Q: The target is a guanylate cyclase domain-containing protein from Onchocercidae.

Target sequence: LCYFGIINQHGIRSIAAELKAGRAIIPRNYQSVTVGFCQIVEFMHLMEQCTPEQVISFLNEAFMIFDEVIKCHDAYKVETTGETYMMASGVPSENGGQHVFEIAEIALQIREVTSAPNWHLRVRIGFHCGPIAAGVIGLRSPRYCLFGDTVNFASRMQSNCEPNQIQVAESTAKILMGHPNSKYKLTKRGVVRVKGKGIFHCCEKLDFCLY

Starting minibinder: SDDELNFSSERVKRTMKLMFEALRMLRNGDDDADRDEIRETFEELYDALGGFTRLQNMALDLVNAARTASLQALYSRLSDLYERFVALIYRSNR

Folding the sequences together gives this model.
Amino acid sequence: LCYFGIINQHGIRSIAAELKAGRAIIPRNYQSVTVGFCQIVEFMHLMEQCTPEQVISFLNEAFMIFDEVIKCHDAYKVETTGETYMMASGVPSENGGQHVFEIAEIALQIREVTSAPNWHLRVRIGFHCGPIAAGVIGLRSPRYCLFGDTVNFASRMQSNCEPNQIQVAESTAKILMGHPNSKYKLTKRGVVRVKGKGIFHCCEKLDFCLY
Amino acid sequence: SDDELNFSSERVKRTMKLMFEALRMLRNGDDDADRDEIRETFEELYDALGGFTRLQNMALDLVNAARTASLQALYSRLSDLYERFVALIYRSNR
């Protein structure tokens, strides 16, 4: 039957086959994954004059556009939470370190699309690289879930991000800017307290350095 | 009937806002999450869903589980509630 967004390209179909066969799925550990979160800034305030149906339709339309961006990259839509869109790269299929660049490109493209004249939306985007565990949870309504500090850290990068910005911790920024032909530009934001994670040096204002 | 929302537009949007806030609290939470705040938000959701017994019972289950269930379990159950609420919004629009 319907799998709440867990049936996707290649790896997810394999997991779905195991669940249809009634076999328990043990979460897999992934050592290097990038998780990202995108929130539409002040969404319910923007929808103040809309009917409930218009609010839902607007969300669906926005997320369909984000889905189209995701389709152009080696990335996976994990879920939506209200006006927040969760994505990952490096799961379910590992991609040899490309995951951070895939999510950075997605973040830039999402911000570009939402800033266009016909949308005029601001987004907050945060992402983080690190280990995760991932697996399908729930027998009646199975969901592909990601767990671990990397997920929580990515969420905190997004929630502490300034409107219309893309924020990462310095560790992720070093990976993005360490590639010999890197065209990314990031500005150090400074020290940010992340609840439960301590004090971290964060960078924001991800942009392309085009010439 | 249970197949349609008989809520004002403002009540529906307020209920949506509560659900979005609750989902974010559960997604952002970890071992030191404020379980009292989560329960209070579920109680507000329970009150907002008055008159729709099935959805309200789902919210009550969340209230009762707020301090003991894993955040992941609460998130999954609230996501199911949200999906049902959205389906009712569309039925009421017809």

A: Every structure and binding outcome here is a computational prediction, not an assay result.

Q: Is the pair S76Y and S79I beneficial, detrimental or neutral?

A: Beneficial, by prediction, so both substitutions enter the working design. The two serines, on binder helix 4, only graze target Arg143. Tyr76 lies against target Arg143, Cys145 and Phe147, while Ile79 meets target Thr81. The larger side chains probably cover surface the serines leave open, outweighing salt bridges lost by binder Arg27 and Asp80. Neither substitution can be credited alone.

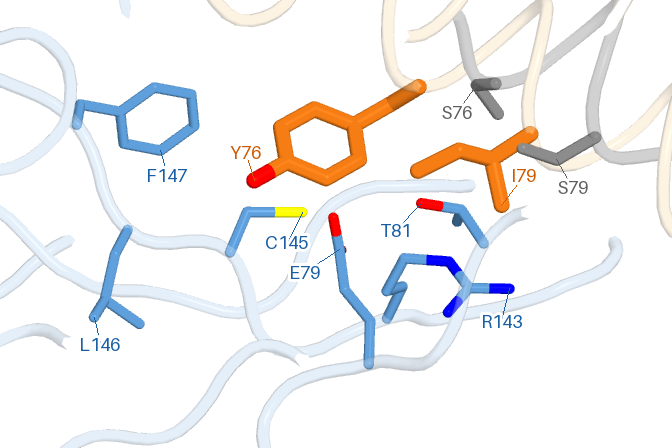
S76Y and S79I, with old side chains gray and new ones orange, beside target Thr81, Arg143, Cys145 and Phe147 in blue. These views use one predicted model apiece and draw its polar contacts as dashes; some don't hold up in repeat predictions, and the text doesn't count them.

Q: Would a variant with L23K and R27N be preferred over the working design?

A: No, the working design is predicted to bind better. On binder helix 1, Lys23 keeps the leucine's contact with target Thr81 and adds a hydrogen bond to Thr84. But binder Arg27 rests against target Phe37, Thr84 and Ser155 and hydrogen-bonds to Thr81, whereas asparagine hardly reaches Ser155. That lost reach may be the cost, though the new charge at 23 could contribute.

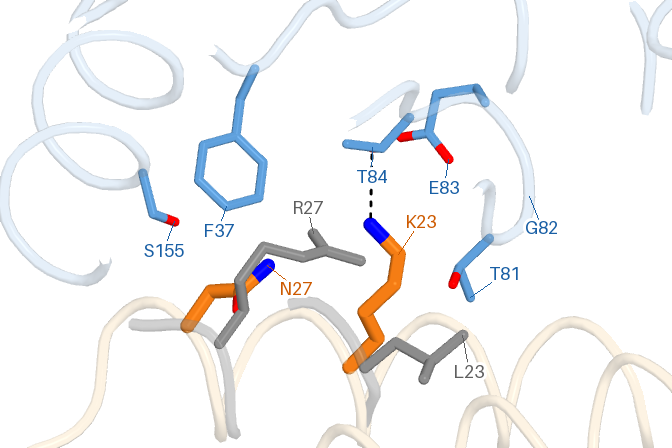
L23K and R27N near target Phe37, Thr81, Thr84 and Ser155.

Q: Is V12F with V86T an improvement or a regression?

A: A predicted regression. On binder helix 1, Phe12 extends the valine's contact with target Pro52 to Val55 and Ile56, but binder Lys13 and Met16 lose their packing against Pro52. The ring may crowd its neighbours. On helix 4, Thr86 meets target Ile56 just as valine does.

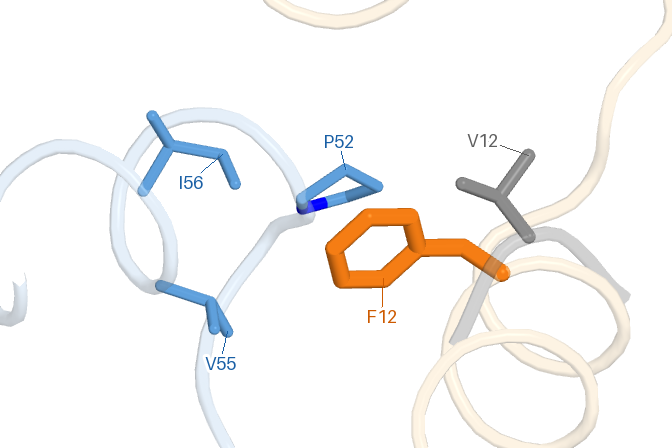
V12F beside target Pro52, Val55 and Ile56.

Q: Should I expect F20M with N28A to leave binding intact, or change it?

A: Expect a change for the worse. Both sit on binder helix 1. Met20 keeps the phenylalanine's contacts with target Phe43 and Gly82 but loses Met44. Binder Asn28 hydrogen-bonds to target Ser155 and, through its backbone, to Arg156, while alanine only skims that area. Either the thinner packing or the missing bonds could be responsible.

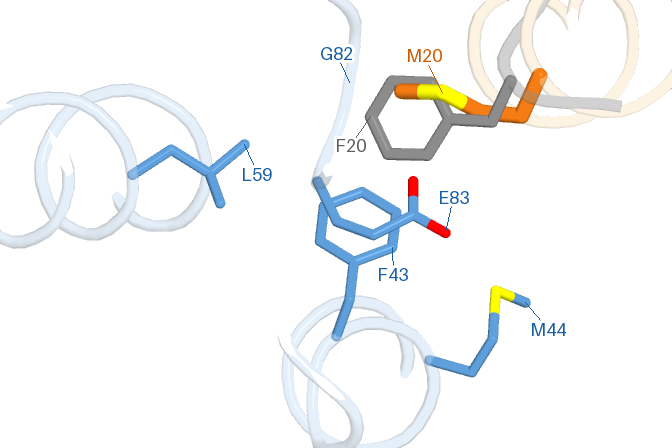
F20M among target Phe43, Met44 and Gly82.

Q: Is Y76V something I'd regret ordering?

A: Probably, since predicted binding gets worse. Binder Val76 touches target Ile137 in place of the tyrosine's Arg143, Cys145 and Phe147. As the only substitution, it shows that this position matters in the model. A short, branched side chain seems unable to span the surface that the ring covers.

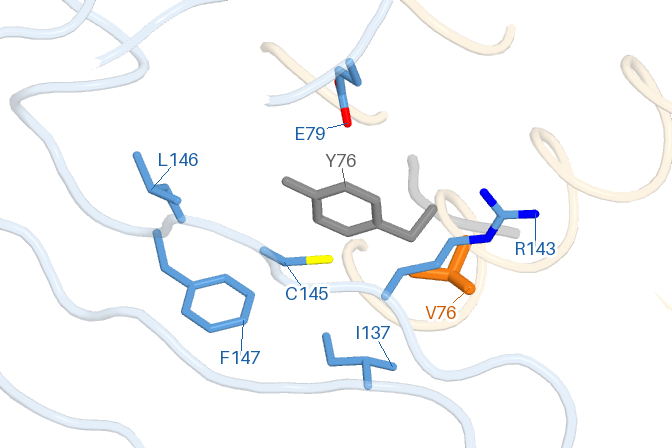
Y76V with target Ile137, Arg143, Cys145 and Phe147.

Q: Which label fits Y90M: beneficial, detrimental or neutral?

A: Beneficial in the predictions, and it joins the working design. Tyr90, late in binder helix 4, leans on target Ile56 and hydrogen-bonds to Asn60. Methionine gives up that bond, keeps Ile56 and adds contact with target Glu53. A flexible nonpolar chain may fit better along the isoleucine and the glutamate's carbon stem.

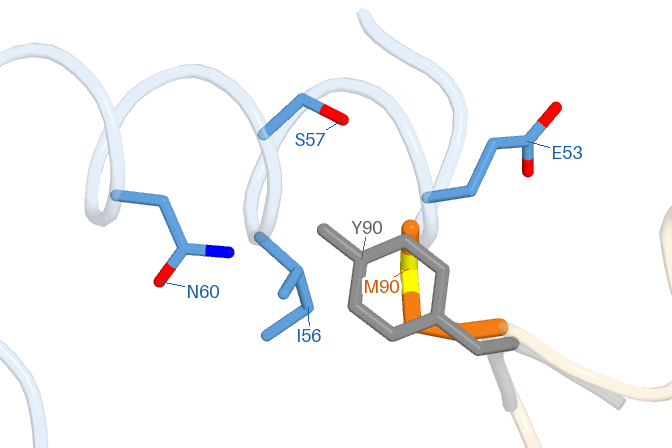
Y90M beside target Glu53, Ile56 and Asn60.

Q: Would R27E with E83S be preferred for engaging the target?

A: No, the working design is predicted to bind far better. There, binder Arg27 contacts target Phe37, Thr81 and Thr84, and binder Glu83, on helix 4, forms a salt bridge with target Arg143. The variant cannot be placed reliably on the target, so its contacts are unknown. Reversing one charge and removing the other plausibly undermines both helices' hold.

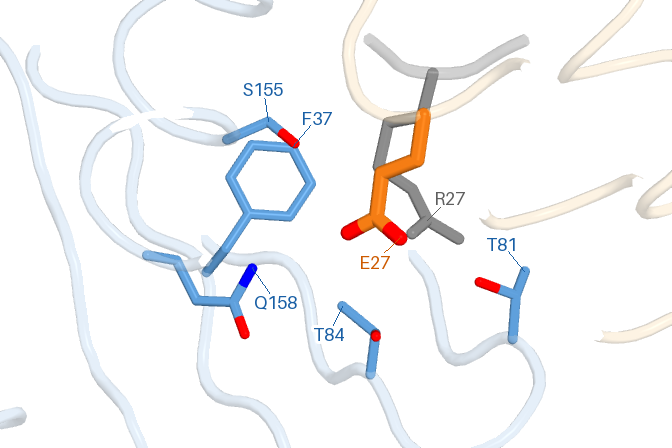
R27E with target Phe37, Thr81 and Thr84.

Q: For binding, is K13R with R24M a step forward or back?

A: A large step back, as modelled. On binder helix 1, Lys13 hydrogen-bonds to the backbone of target Met47, Glu48 and Cys50 and lies against Pro52. Arginine keeps only the Met47 and Cys50 bonds, perhaps because its broad, flat tip suits that cluster of carbonyls less well. Binder Met24 also forfeits the salt bridge from Arg24 to target Glu83 and merely brushes Ser159. Both losses may count.

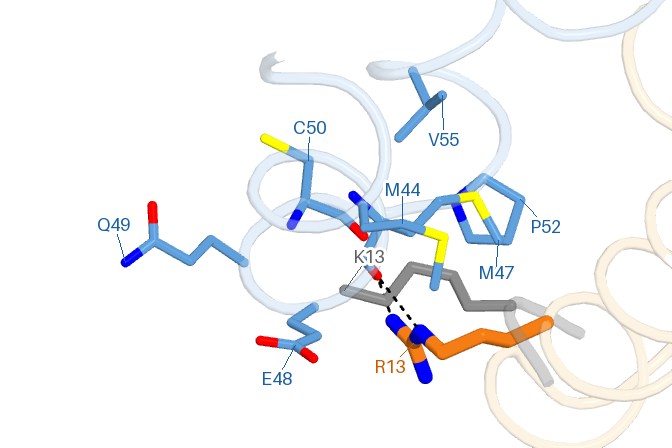
K13R near target Met47, Glu48, Cys50 and Pro52.

Q: Do I79V and E83M together leave binding intact?

A: No, they are predicted to make it much worse. Binder Val79 touches target Thr81 and Arg143, as isoleucine does here. Binder Met83, however, cannot make the glutamate's salt bridge and scarcely meets target Arg143 or Thr80. The missing charge pair is the likelier cause, though the smaller valine may play a part.

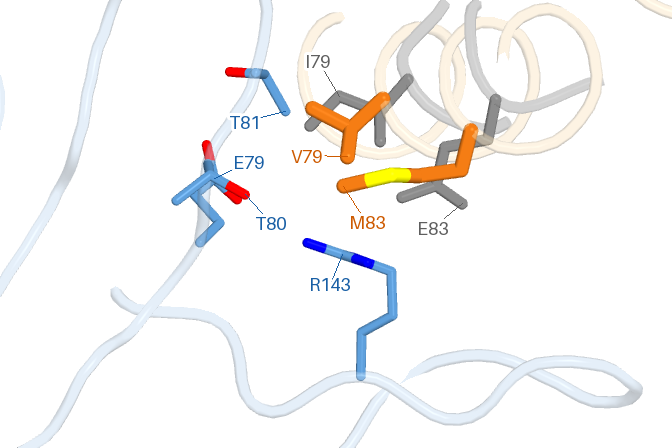
I79V and E83M beside target Thr80, Thr81 and Arg143.

Q: Would I regret ordering K13R with M90L?

A: Probably, as computed binding is far worse. Binder Arg13 again lacks the lysine's bond to target Glu48 and its contact with Pro52. Binder Leu90 retains target Ile56 but loses Glu53, and binder Arg54 comes near the like-charged target Arg140. Two poor variants now share K13R, which casts suspicion on it without isolating it.

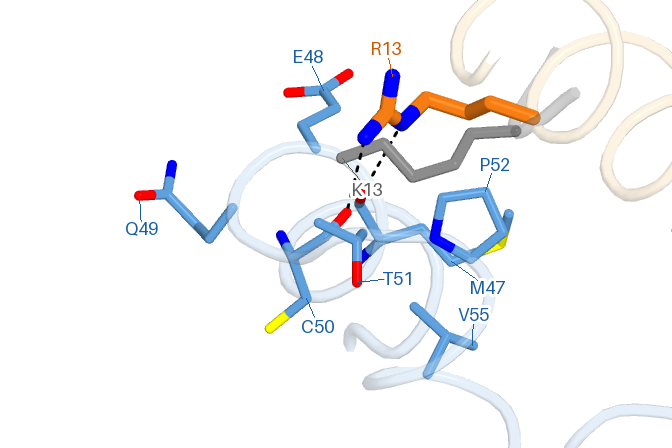
K13R alongside target Met47, Glu48, Cys50 and Pro52.

Q: How would you label K13Y with R27E?

A: Strongly detrimental, by prediction. No dependable bound arrangement emerges, so there are no new contacts to interpret. Tyrosine lacks the charged tip that binder Lys13 offers the target backbone, and glutamate has neither the reach nor the hydrogen-bond donors that binder Arg27 brings to target Thr81. Either could account for the drop.

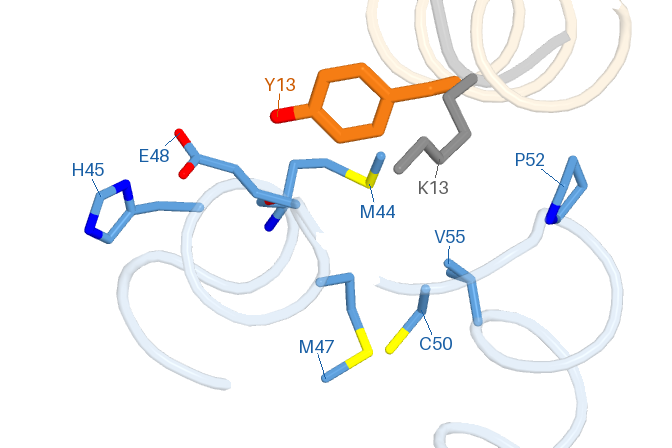
K13Y, laid onto the earlier design's pose, near target Met47, Glu48 and Cys50.

Q: Would S9N with N93A be preferred over the working design?

A: Yes, it is predicted to bind better, and both substitutions are carried forward. Asn9, on binder helix 1, sits against target Pro52 as serine does. Ala93, on helix 4, stays against target Glu53 but drops the asparagine's hydrogen bond to it. These contacts don't explain the gain.

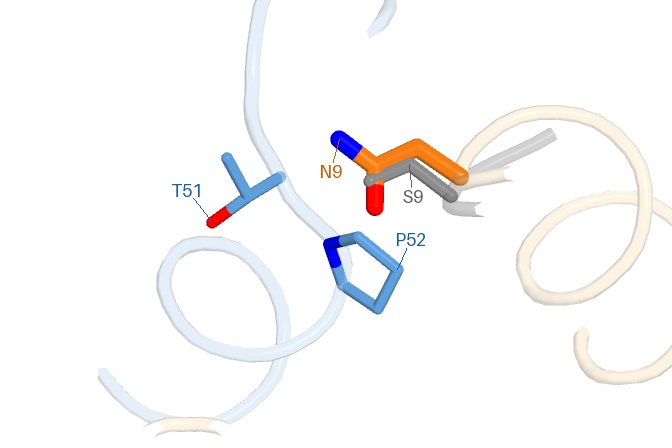
S9N beside target Thr51 and Pro52.

Q: Is A69S with V86T an improvement or a regression?

A: Neither; it is predicted to perform on par, so the working design stays. Binder position 69 lies in a loop and makes no lasting target contact with either side chain. Binder Thr86, similar in shape to valine, keeps target Ile56. This tolerance hints that V12F is the trouble in the earlier pairing, although the surrounding design differs.

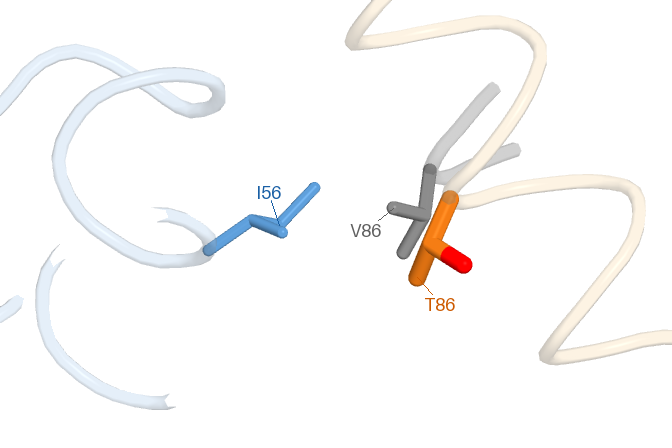
V86T next to target Ile56.

Q: Should I expect Q72N to change binding?

A: Expect it to leave binding intact. On binder helix 4, glutamine and the shorter asparagine both reach target Phe147, so the extra length appears unnecessary. The working design keeps Gln72.

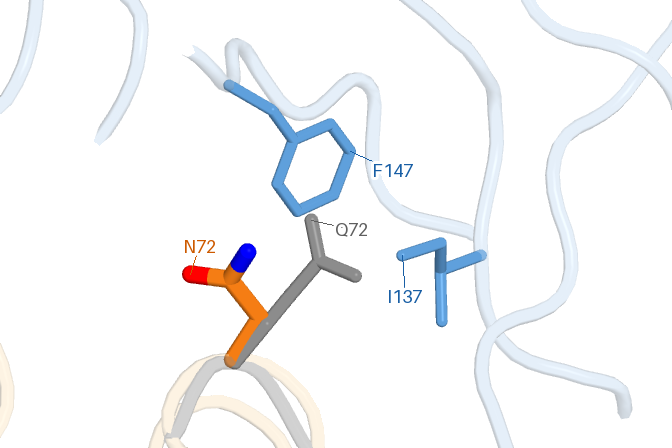
Q72N with target Ile137 and Phe147.

Q: Is K17A with D61A an order I'd regret?

A: Not really; predicted binding is about the same, and neither is adopted. Lys17, on binder helix 1, rests on target Met44, which alanine hardly reaches, so that contact seems to add little. Position 61, on binder helix 3, has no consistent target contact either way.

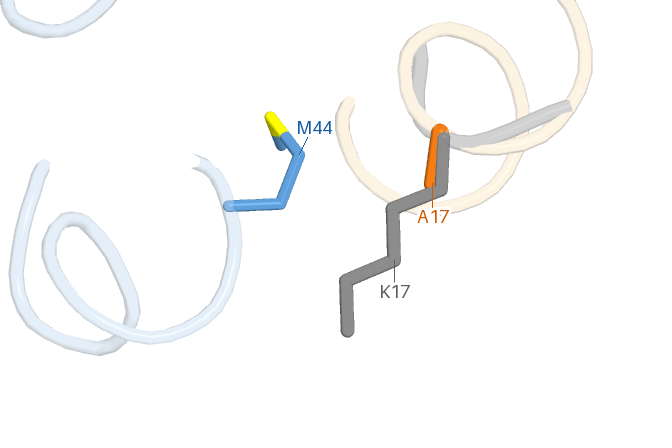
K17A beside target Met44.

Q: Which design comes out best overall?

A: The one carrying S9N, S76Y, S79I, Y90M and N93A. It is predicted to bind far better than the start, with a confidently modelled interface.

Its sequence: SDDELNFSNERVKRTMKLMFEALRMLRNGDDDADRDEIRETFEELYDALGGFTRLQNMALDLVNAARTASLQALYYRLIDLYERFVALIMRSAR

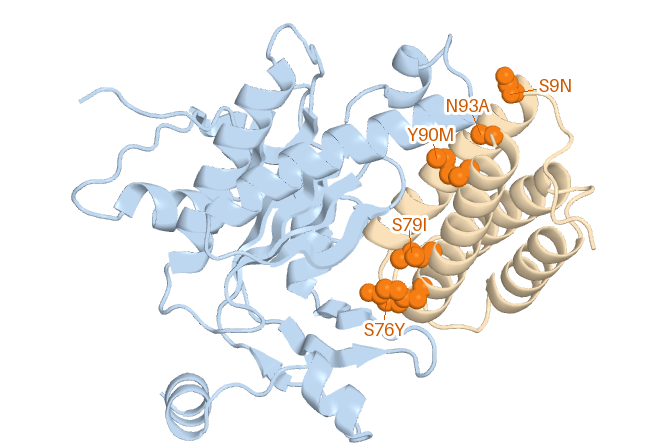
The whole final complex, with the target pale blue, the binder pale orange and side chains that differ from the start as orange spheres.

Q: What does this target want from a binder?

A: The predictions favor nonpolar packing along binder helices 1 and 4, flanked by well-placed polar groups. On helix 1, they favor Lys13 for the backbone of target Met47, Glu48 and Cys50, Arg24 for target Glu83, Arg27 for target Phe37 and Thr81, and Asn28 for target Ser155. Compact Val12 and aromatic Phe20 cover target Pro52 and Met44.

On helix 4, they favor tyrosine at 76 and glutamate at 83 around target Arg143, isoleucine at 79 against target Thr81, and methionine at 90 along target Glu53 and Ile56. Binder Asn9 and Ala93 are favored as a pair, while positions 17, 61, 69, 72 and 86 tolerate the substitutions tried.

The predictions disfavor variants that replace binder Lys13, remove or reverse the charges at 24, 27 or 83, add bulk at 12, or give up the rings at 20 or 76. Most of that evidence comes from paired substitutions, so the individual preferences are clearest at 76 and 90.